# Side chains at the interface of a minibinder and holo-[acyl-carrier-protein] synthase

The target was holo-[acyl-carrier-protein] synthase.

Target sequence: MIAGIGIDVAEIDRIKRAVEKTPSFINKVLTKGEQAQLATLKNQRYYEYIAGRFSLKEAYSKALGTGIGRHVSFLDVEIIDNELGQPVVVSHPFDGPAHASVSHTGQLVFTEVILEKGE

Starting binder sequence: SVDDRVRALMRKIRALLKELYENGVVSSAYVNDYRKVLALFEEALEKGYDMRGFERFLAIVLATARRLRRAAQ

Co-folded model of the target and the binder:
């Protein structure tokens, strides 16, 4: 059963400017595991990754607000690309599965998170 | 064409979101966020952007909305 849904959009250039302006931005938004993946990326993909994770975590918090009404911080949610490059929510506070989808074109990143009740 | 399929997906999503909202299945906040996203997709269509990534994303969103409708019935 679907417990919540969140959708978000982020502009990659806005994320790039936030990273450049605020030295601690990456540490506040990305977990250590996510930063390890980020370290393998360069140029546009570097900022696409950060924008994607920022947006997925915003969508996650919206999904909680729709279903549960709880607040979540960026570091409470960890989303790691699997071997196929698909985002997998590997750690998060909701008790049940979380499904992440991300797409991008040009300067925009689009995300959706679905929370499902477990057994 | 890809553009035609994207337009068709967007129409289906708008109609289903309206139904889900009217039936109390989704919040006004969810609908408003979605309207912002759809407005950006319409702008991208008008500017001739490559919509293939959008088609897949919208198909996922439509499938999710249909699951919500089934669960609410």
């Amino acid at each position: 059963m679907i417990a919540g849904i969140g959708i978000d959009v982020a502009e990659i250039d806005r994320i790039k400017r936030a990273v450049e302006k605020t030295p601690s931005f990456i540490n506040k938004v990305l977990t250590k595991g996510e930063q390890a993946q980020l370290a393998t990326l360069k140029n546009q993909r570097y900022y696409e990754y950060i924008a994607g994770r920022f947006s997925l975590k915003e969508a996650y918090s919206k999904a909680l607000g729709t279903g549960i009404g709880r607040h979540v911080s960026f570091l409470d949610v960890e989303i790691i690309d699997n071997e196929l490059g698909q985002p997998v929510v590997v750690s998060h506070p909701f008790d049940g599965p979380a499904h992440a989808s991300v797409s991008h074109t040009g300067q925009l990143v689009f995300t959706e998170v679905i929370l499902e009740k477990g057994e | 064409s890809v553009d035609d399929r994207v337009r068709a997906l967007m129409r289906k999503i708008r109609a289903l979101l309206k139904e889900l909202y009217e039936n109390g299945v989704v919040s006004s906040a969810y609908v408003n966020d979605y309207r912002k996203v759809l407005a950006l997709f319409e702008e991208a269509l008008e500017k001739g952007y490559d919509m293939r990534g959008f088609e897949r994303f919208l198909a996922i969103v439509l499938a999710t909305a249909r699951r919500l409708r089934r669960a609410a019935q």

Every structure and binding outcome here is a prediction drawn from a modeled interface, and none was measured.

## The end of helix 3 and the face of helix 2

A71E was predicted to leave the binder holding the target far more tightly. The alanine, near the end of helix 3, had made no lasting contact. The longer glutamate lay against target M1 and hydrogen-bonded to the backbone of target I2, while binder T64 picked up target E112. The extra reach probably helped fasten the helix to the target's N-terminal loop. This variant became the working design.

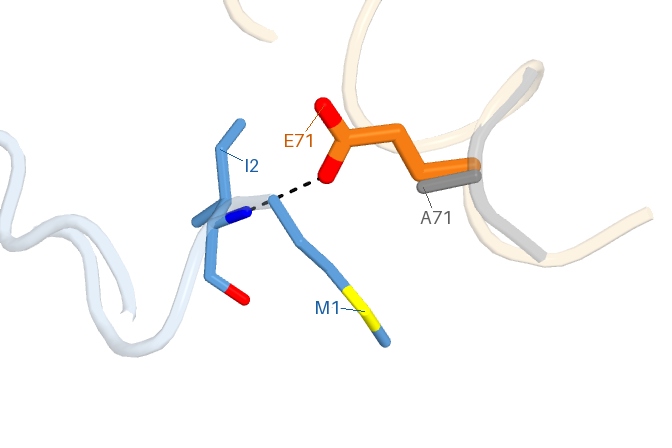
A71E beside target M1 and I2, with the old side chain in gray, the new one in orange and target residues in blue. The close-ups each come from a single predicted structure, whose polar contacts are dashed; only those that persist from model to model count as bonds in the text.

Here Y34V, in helix 2, raised predicted binding sharply and was kept. Valine preserved the tyrosine's contact with target I7 but gave up its hydrogen bond to target E112. Binder D33 and I60 gained contacts with target I7 and S101 respectively, while binder V37, G53 and L68 lost their links to target I7, S103 and I5. A smaller side chain may have let the helices settle better against the target's strands, though the contacts alone did not explain so large a gain.

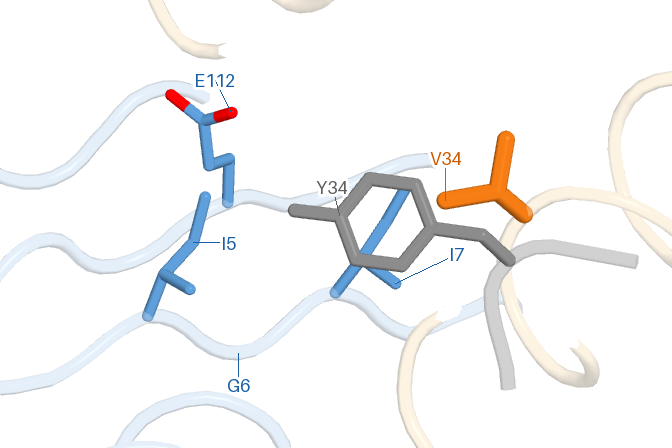
Y34V with target I5, G6, I7 and E112.

For this binder, L40G+F41V+I60T was computed to be binding-neutral. Glycine lost the leucine's contact with target V9, V41 still met target F110, and threonine only grazed target S101 and E112, where isoleucine had rested against the serine. Elsewhere, binder V37, Y49 and G53 gained links to target I7, G106 and S103, and binder D33 left target I7. Losses and gains may have canceled, and the working design stayed as it was.

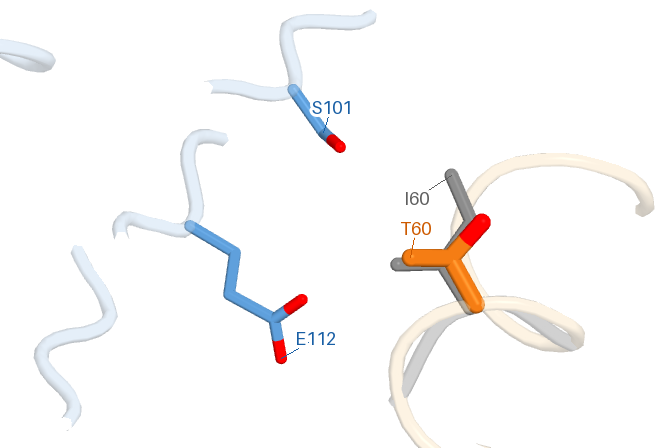
I60T with target S101 and E112.

Carrying E71Q, the binder was expected to attach about as firmly as before. Glutamine kept the hydrogen bond to the backbone of target I2 and leaned on that residue in place of target M1. Since a neutral amide served as well, the negative charge seemed dispensable. The working design retained E71.

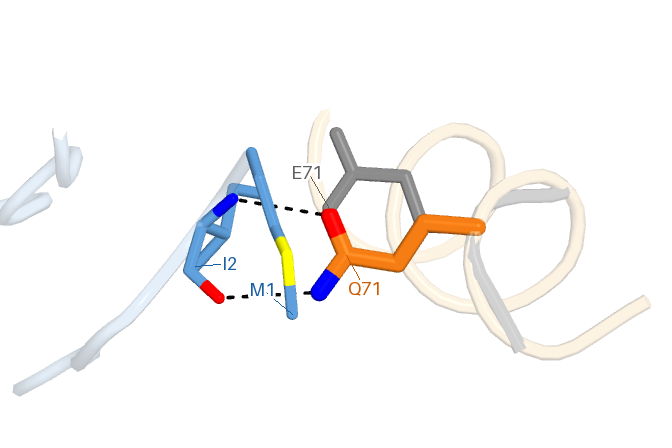
E71Q with target M1 and I2.

## The connecting loop and its flanking helices

D50N probably left the binder holding on just as tightly, going by the prediction. In the loop between helices 2 and 3, the aspartate had only brushed target T105, and asparagine made no persistent contact. There was apparently little to lose, and the replacement was not carried forward.

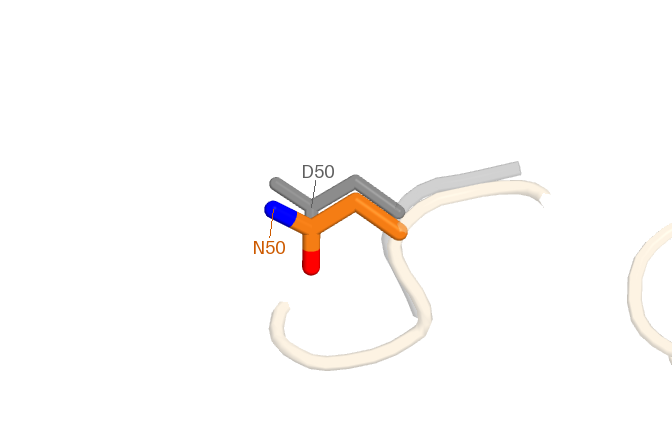
D50N, with no target residue near enough to be drawn.

Here F54V raised modeled binding and joined the working design. Early in helix 3, valine touched the same target residues as phenylalanine, T105 and F110. Around it, binder Y49 came to rest on target T105 and G106, and binder V37 regained target I7 as binder D33 lost it. Trimming the ring plausibly let the neighboring loop approach while keeping a nonpolar group against the target.

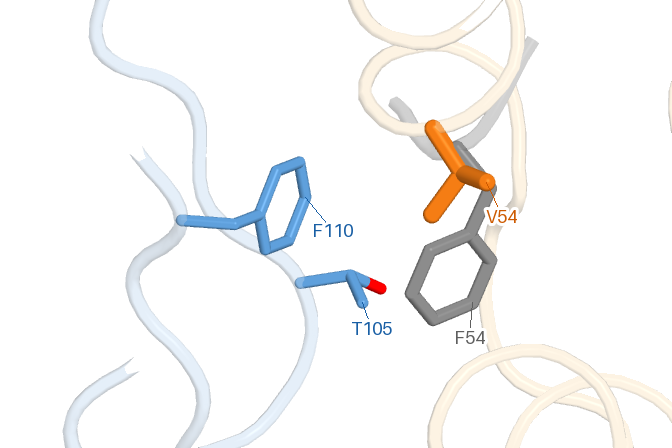
F54V with target T105 and F110.

For this binder, N32R was neutral in the binding prediction. Neither asparagine nor the longer, positively charged arginine engaged the target consistently from this spot on helix 2, which was probably why the change went unfelt. N32 stayed.

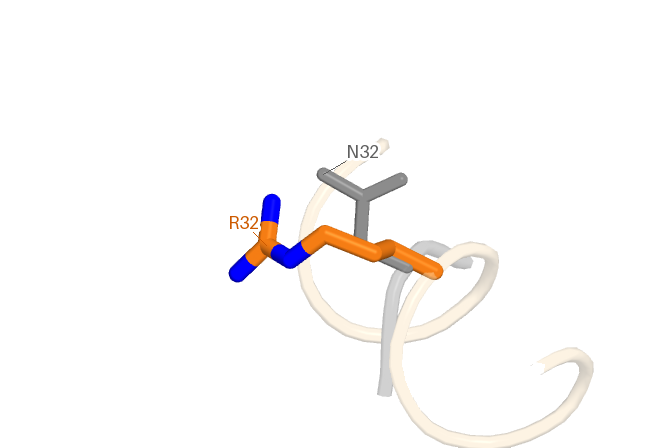
N32R, with no target residue close enough to show.

With F41V alone, the binder was predicted to attach with about equal firmness. Valine took over the ring's contact with target F110. Binder V37 also reached that residue, while binder Y49 slipped off target T105. Position 41 appeared not to need an aromatic side chain, but the variant offered no advantage and was set aside.

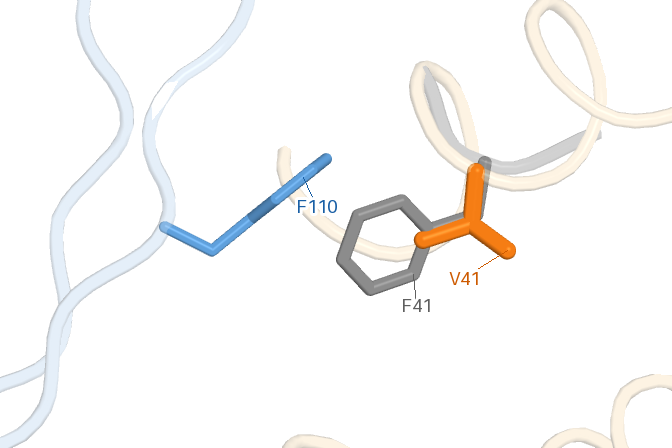
F41V with target F110.

L40G+F41V+A65H was expected to leave the binder gripping the target more tightly. G40 gave up target V9 and only skimmed target L108 and F110, and V41 kept its contact with the latter. On helix 3, H65 lightly brushed target I5, where alanine had had no regular partner. Binder V37 added target D8 and F110, and binder G53 recovered its backbone hydrogen bond to target S103.

Less bulk on helix 2 may have allowed a closer fit, but no single replacement could take the credit. F41V had been neutral alone, L40G+F41V had been neutral alongside I60T in an earlier background, and A65H was never tested separately. All three entered the working design.

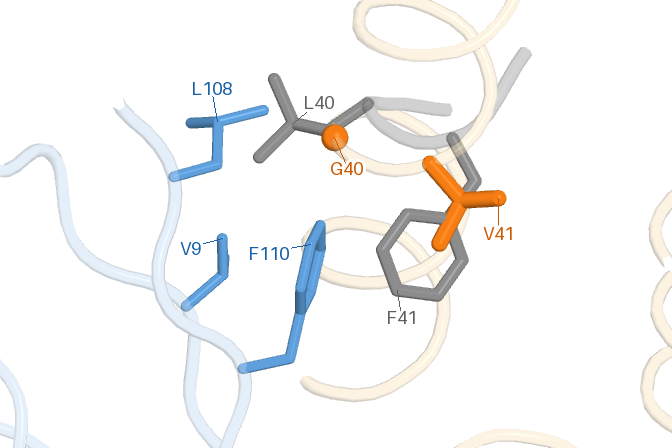
L40G+F41V with target V9, L108 and F110.

## Around the target's N-terminus

Here Y30I+R67F+L68M lowered predicted binding. Binder Y30 had covered target I5 and I7, and the shorter isoleucine held neither. F67 still lay against target I2 but, lacking a charge, could not replace the arginine's salt bridge to target E116. M68 kept target I5 and lost target I2, and binder I60 came away from target S101. Both the thinner nonpolar contact and the missing charge pair were plausible causes, and this variant could not separate them. It was dropped.

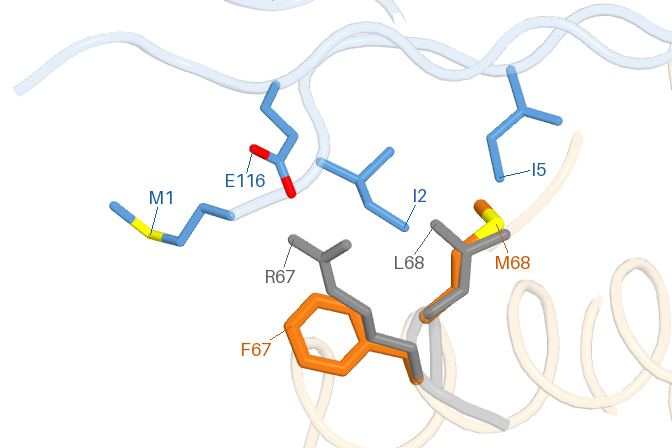
R67F+L68M with target M1, I2, I5 and E116.

For this binder, E71R made little difference to computed binding. Despite the reversed charge, arginine rested on target M1 and hydrogen-bonded to the backbone of target I2, as glutamate had. Together with the glutamine result, this suggested that length and hydrogen bonding mattered more than charge, which suits a backbone that offers both donors and acceptors. E71 remained.

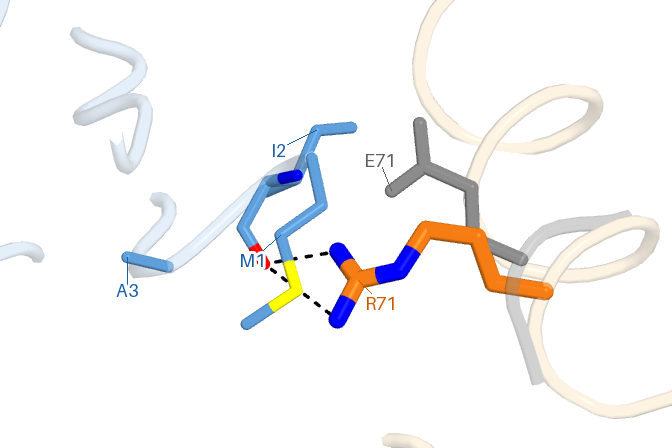
E71R with target M1, I2 and A3.

## Across the target's strands

Carrying K36Y+V37L+D50S, the binder was modeled as attaching about as firmly as the working design. Y36 settled against target V9, which lysine had hardly reached. L37 kept target I7, V9 and F110 but lost D8, and S50 preserved a backbone hydrogen bond to target T105 that the aspartate by now made. Binder V34 and F57 both lost target I7, and binder Y49 lost target T105. The added bulk on helix 2 seemed to trade some contacts for others, and none of these replacements was kept.

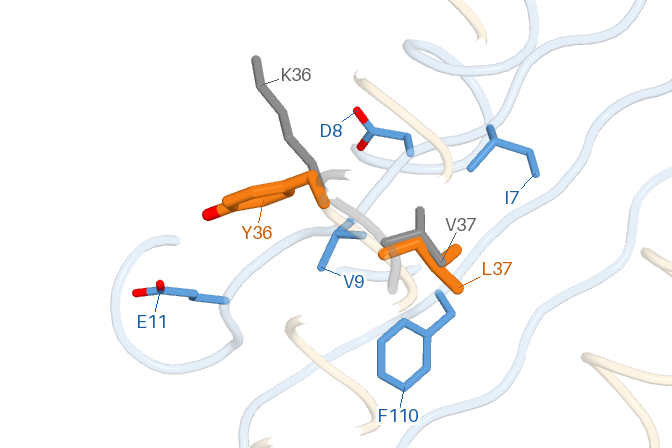
K36Y+V37L with target I7, D8, V9, E11 and F110.

V61N, in the middle of helix 3, left the binder's predicted hold about as tight. Valine had made a nonpolar contact with target I7, whereas asparagine hydrogen-bonded to target E112. Meanwhile, binder I60 and T64 lost their packing with target S101 and E112 respectively. The new bond may have only repaid those losses, and V61 stayed.

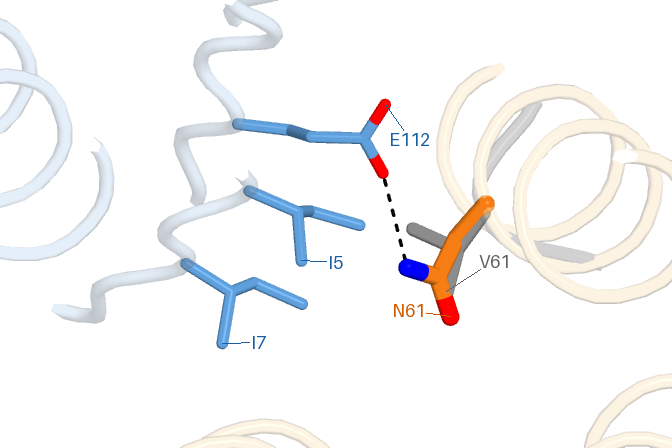
V61N with target I5, I7 and E112.

## The target's loops

Here D50H kept modeled binding steady and was not adopted. Histidine made the same backbone hydrogen bond to target T105 as aspartate. A bond through the main chain can survive a change of side chain, which likely explained why a ring could stand in for a carboxylate.

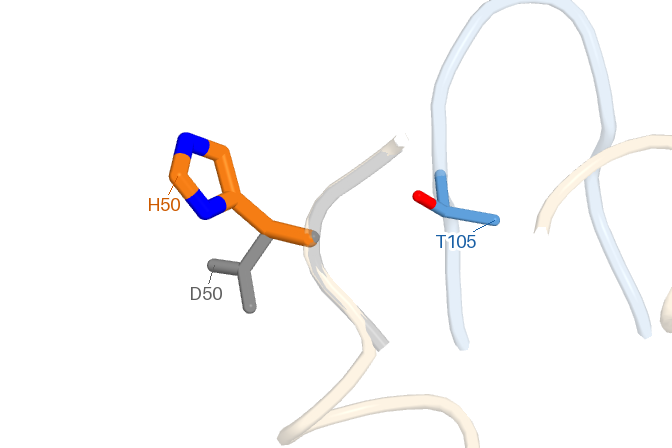
D50H with target T105.

For this binder, E71Q, now tried on the updated working design, was again predicted to be binding-neutral. Glutamine touched target M1 and I2 and held the hydrogen bond to the latter's backbone. The added contact with the isoleucine brought no evident benefit, so glutamate stayed in place.

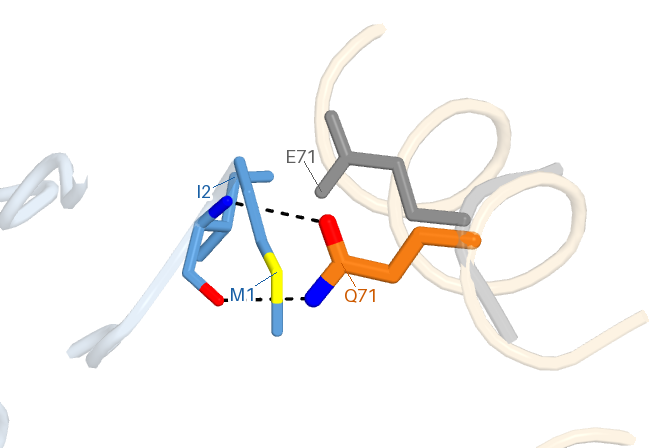
E71Q beside target M1 and I2.

Carrying D50T, the binder was expected to attach with much the same firmness. The branched threonine also maintained the backbone hydrogen bond to target T105, consistent with a loop position where the side chain mattered little. The working design was unchanged.

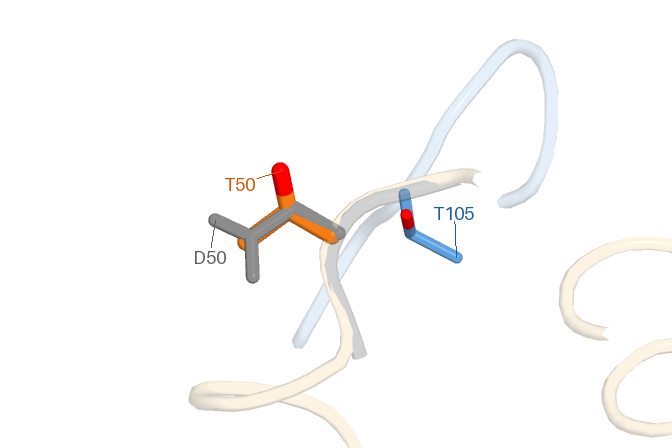
D50T with target T105.

## The whole interface

The best design of the series carried Y34V+L40G+F41V+F54V+A65H+A71E. It was predicted to bind far better than the starting sequence, and its interface was modeled with confidence.

Final binder sequence: SVDDRVRALMRKIRALLKELYENGVVSSAYVNDVRKVLAGVEEALEKGYDMRGVERFLAIVLATHRRLRREAQ

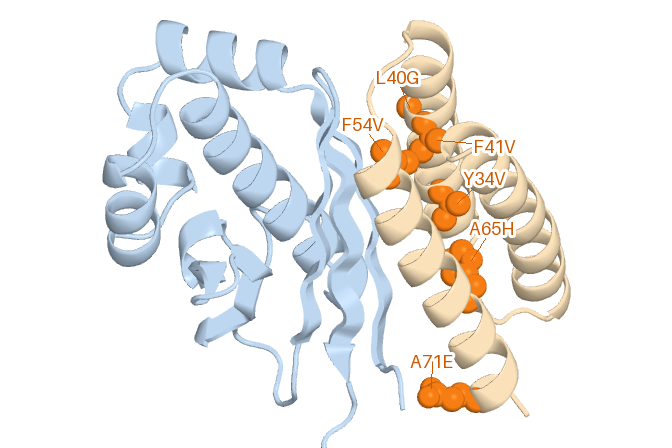
The whole final complex, with the target in pale blue, the binder in pale orange and side chains that differ from the start as orange spheres.

## What this target wants from a binder

The predictions favored a largely nonpolar face on helices 2 and 3, laid across the target's strand residues I5, I7, V9 and F110. Binder F57 sat at its center, spanning target I7, S101, S103, F110, T111 and E112, although it was never replaced to test its importance. Binder Y30, V37, I60, V61, T64 and L68 filled out that face. Compact valines were preferred to the original aromatic rings at binder positions 34 and 54, while position 41 accepted either. G40 and H65 were favored only as part of a combination.

Polar contacts bordered this core. At binder position 71, the models favored a long side chain able to hydrogen-bond to the backbone of target I2, with glutamate, glutamine and arginine about equal. Binder D33 and R67 formed salt bridges with target K62 and E116, and binder D50 and G53 made backbone hydrogen bonds to target T105 and S103. Binder positions 32 and 50 tolerated every replacement tried.

The predictions argued against alanine at binder position 71, against the large rings at 34 and 54, and against giving up the contacts of binder Y30, R67 and L68 together. They favored keeping those side chains around the target's N-terminus, with small nonpolar residues flanking the central phenylalanine.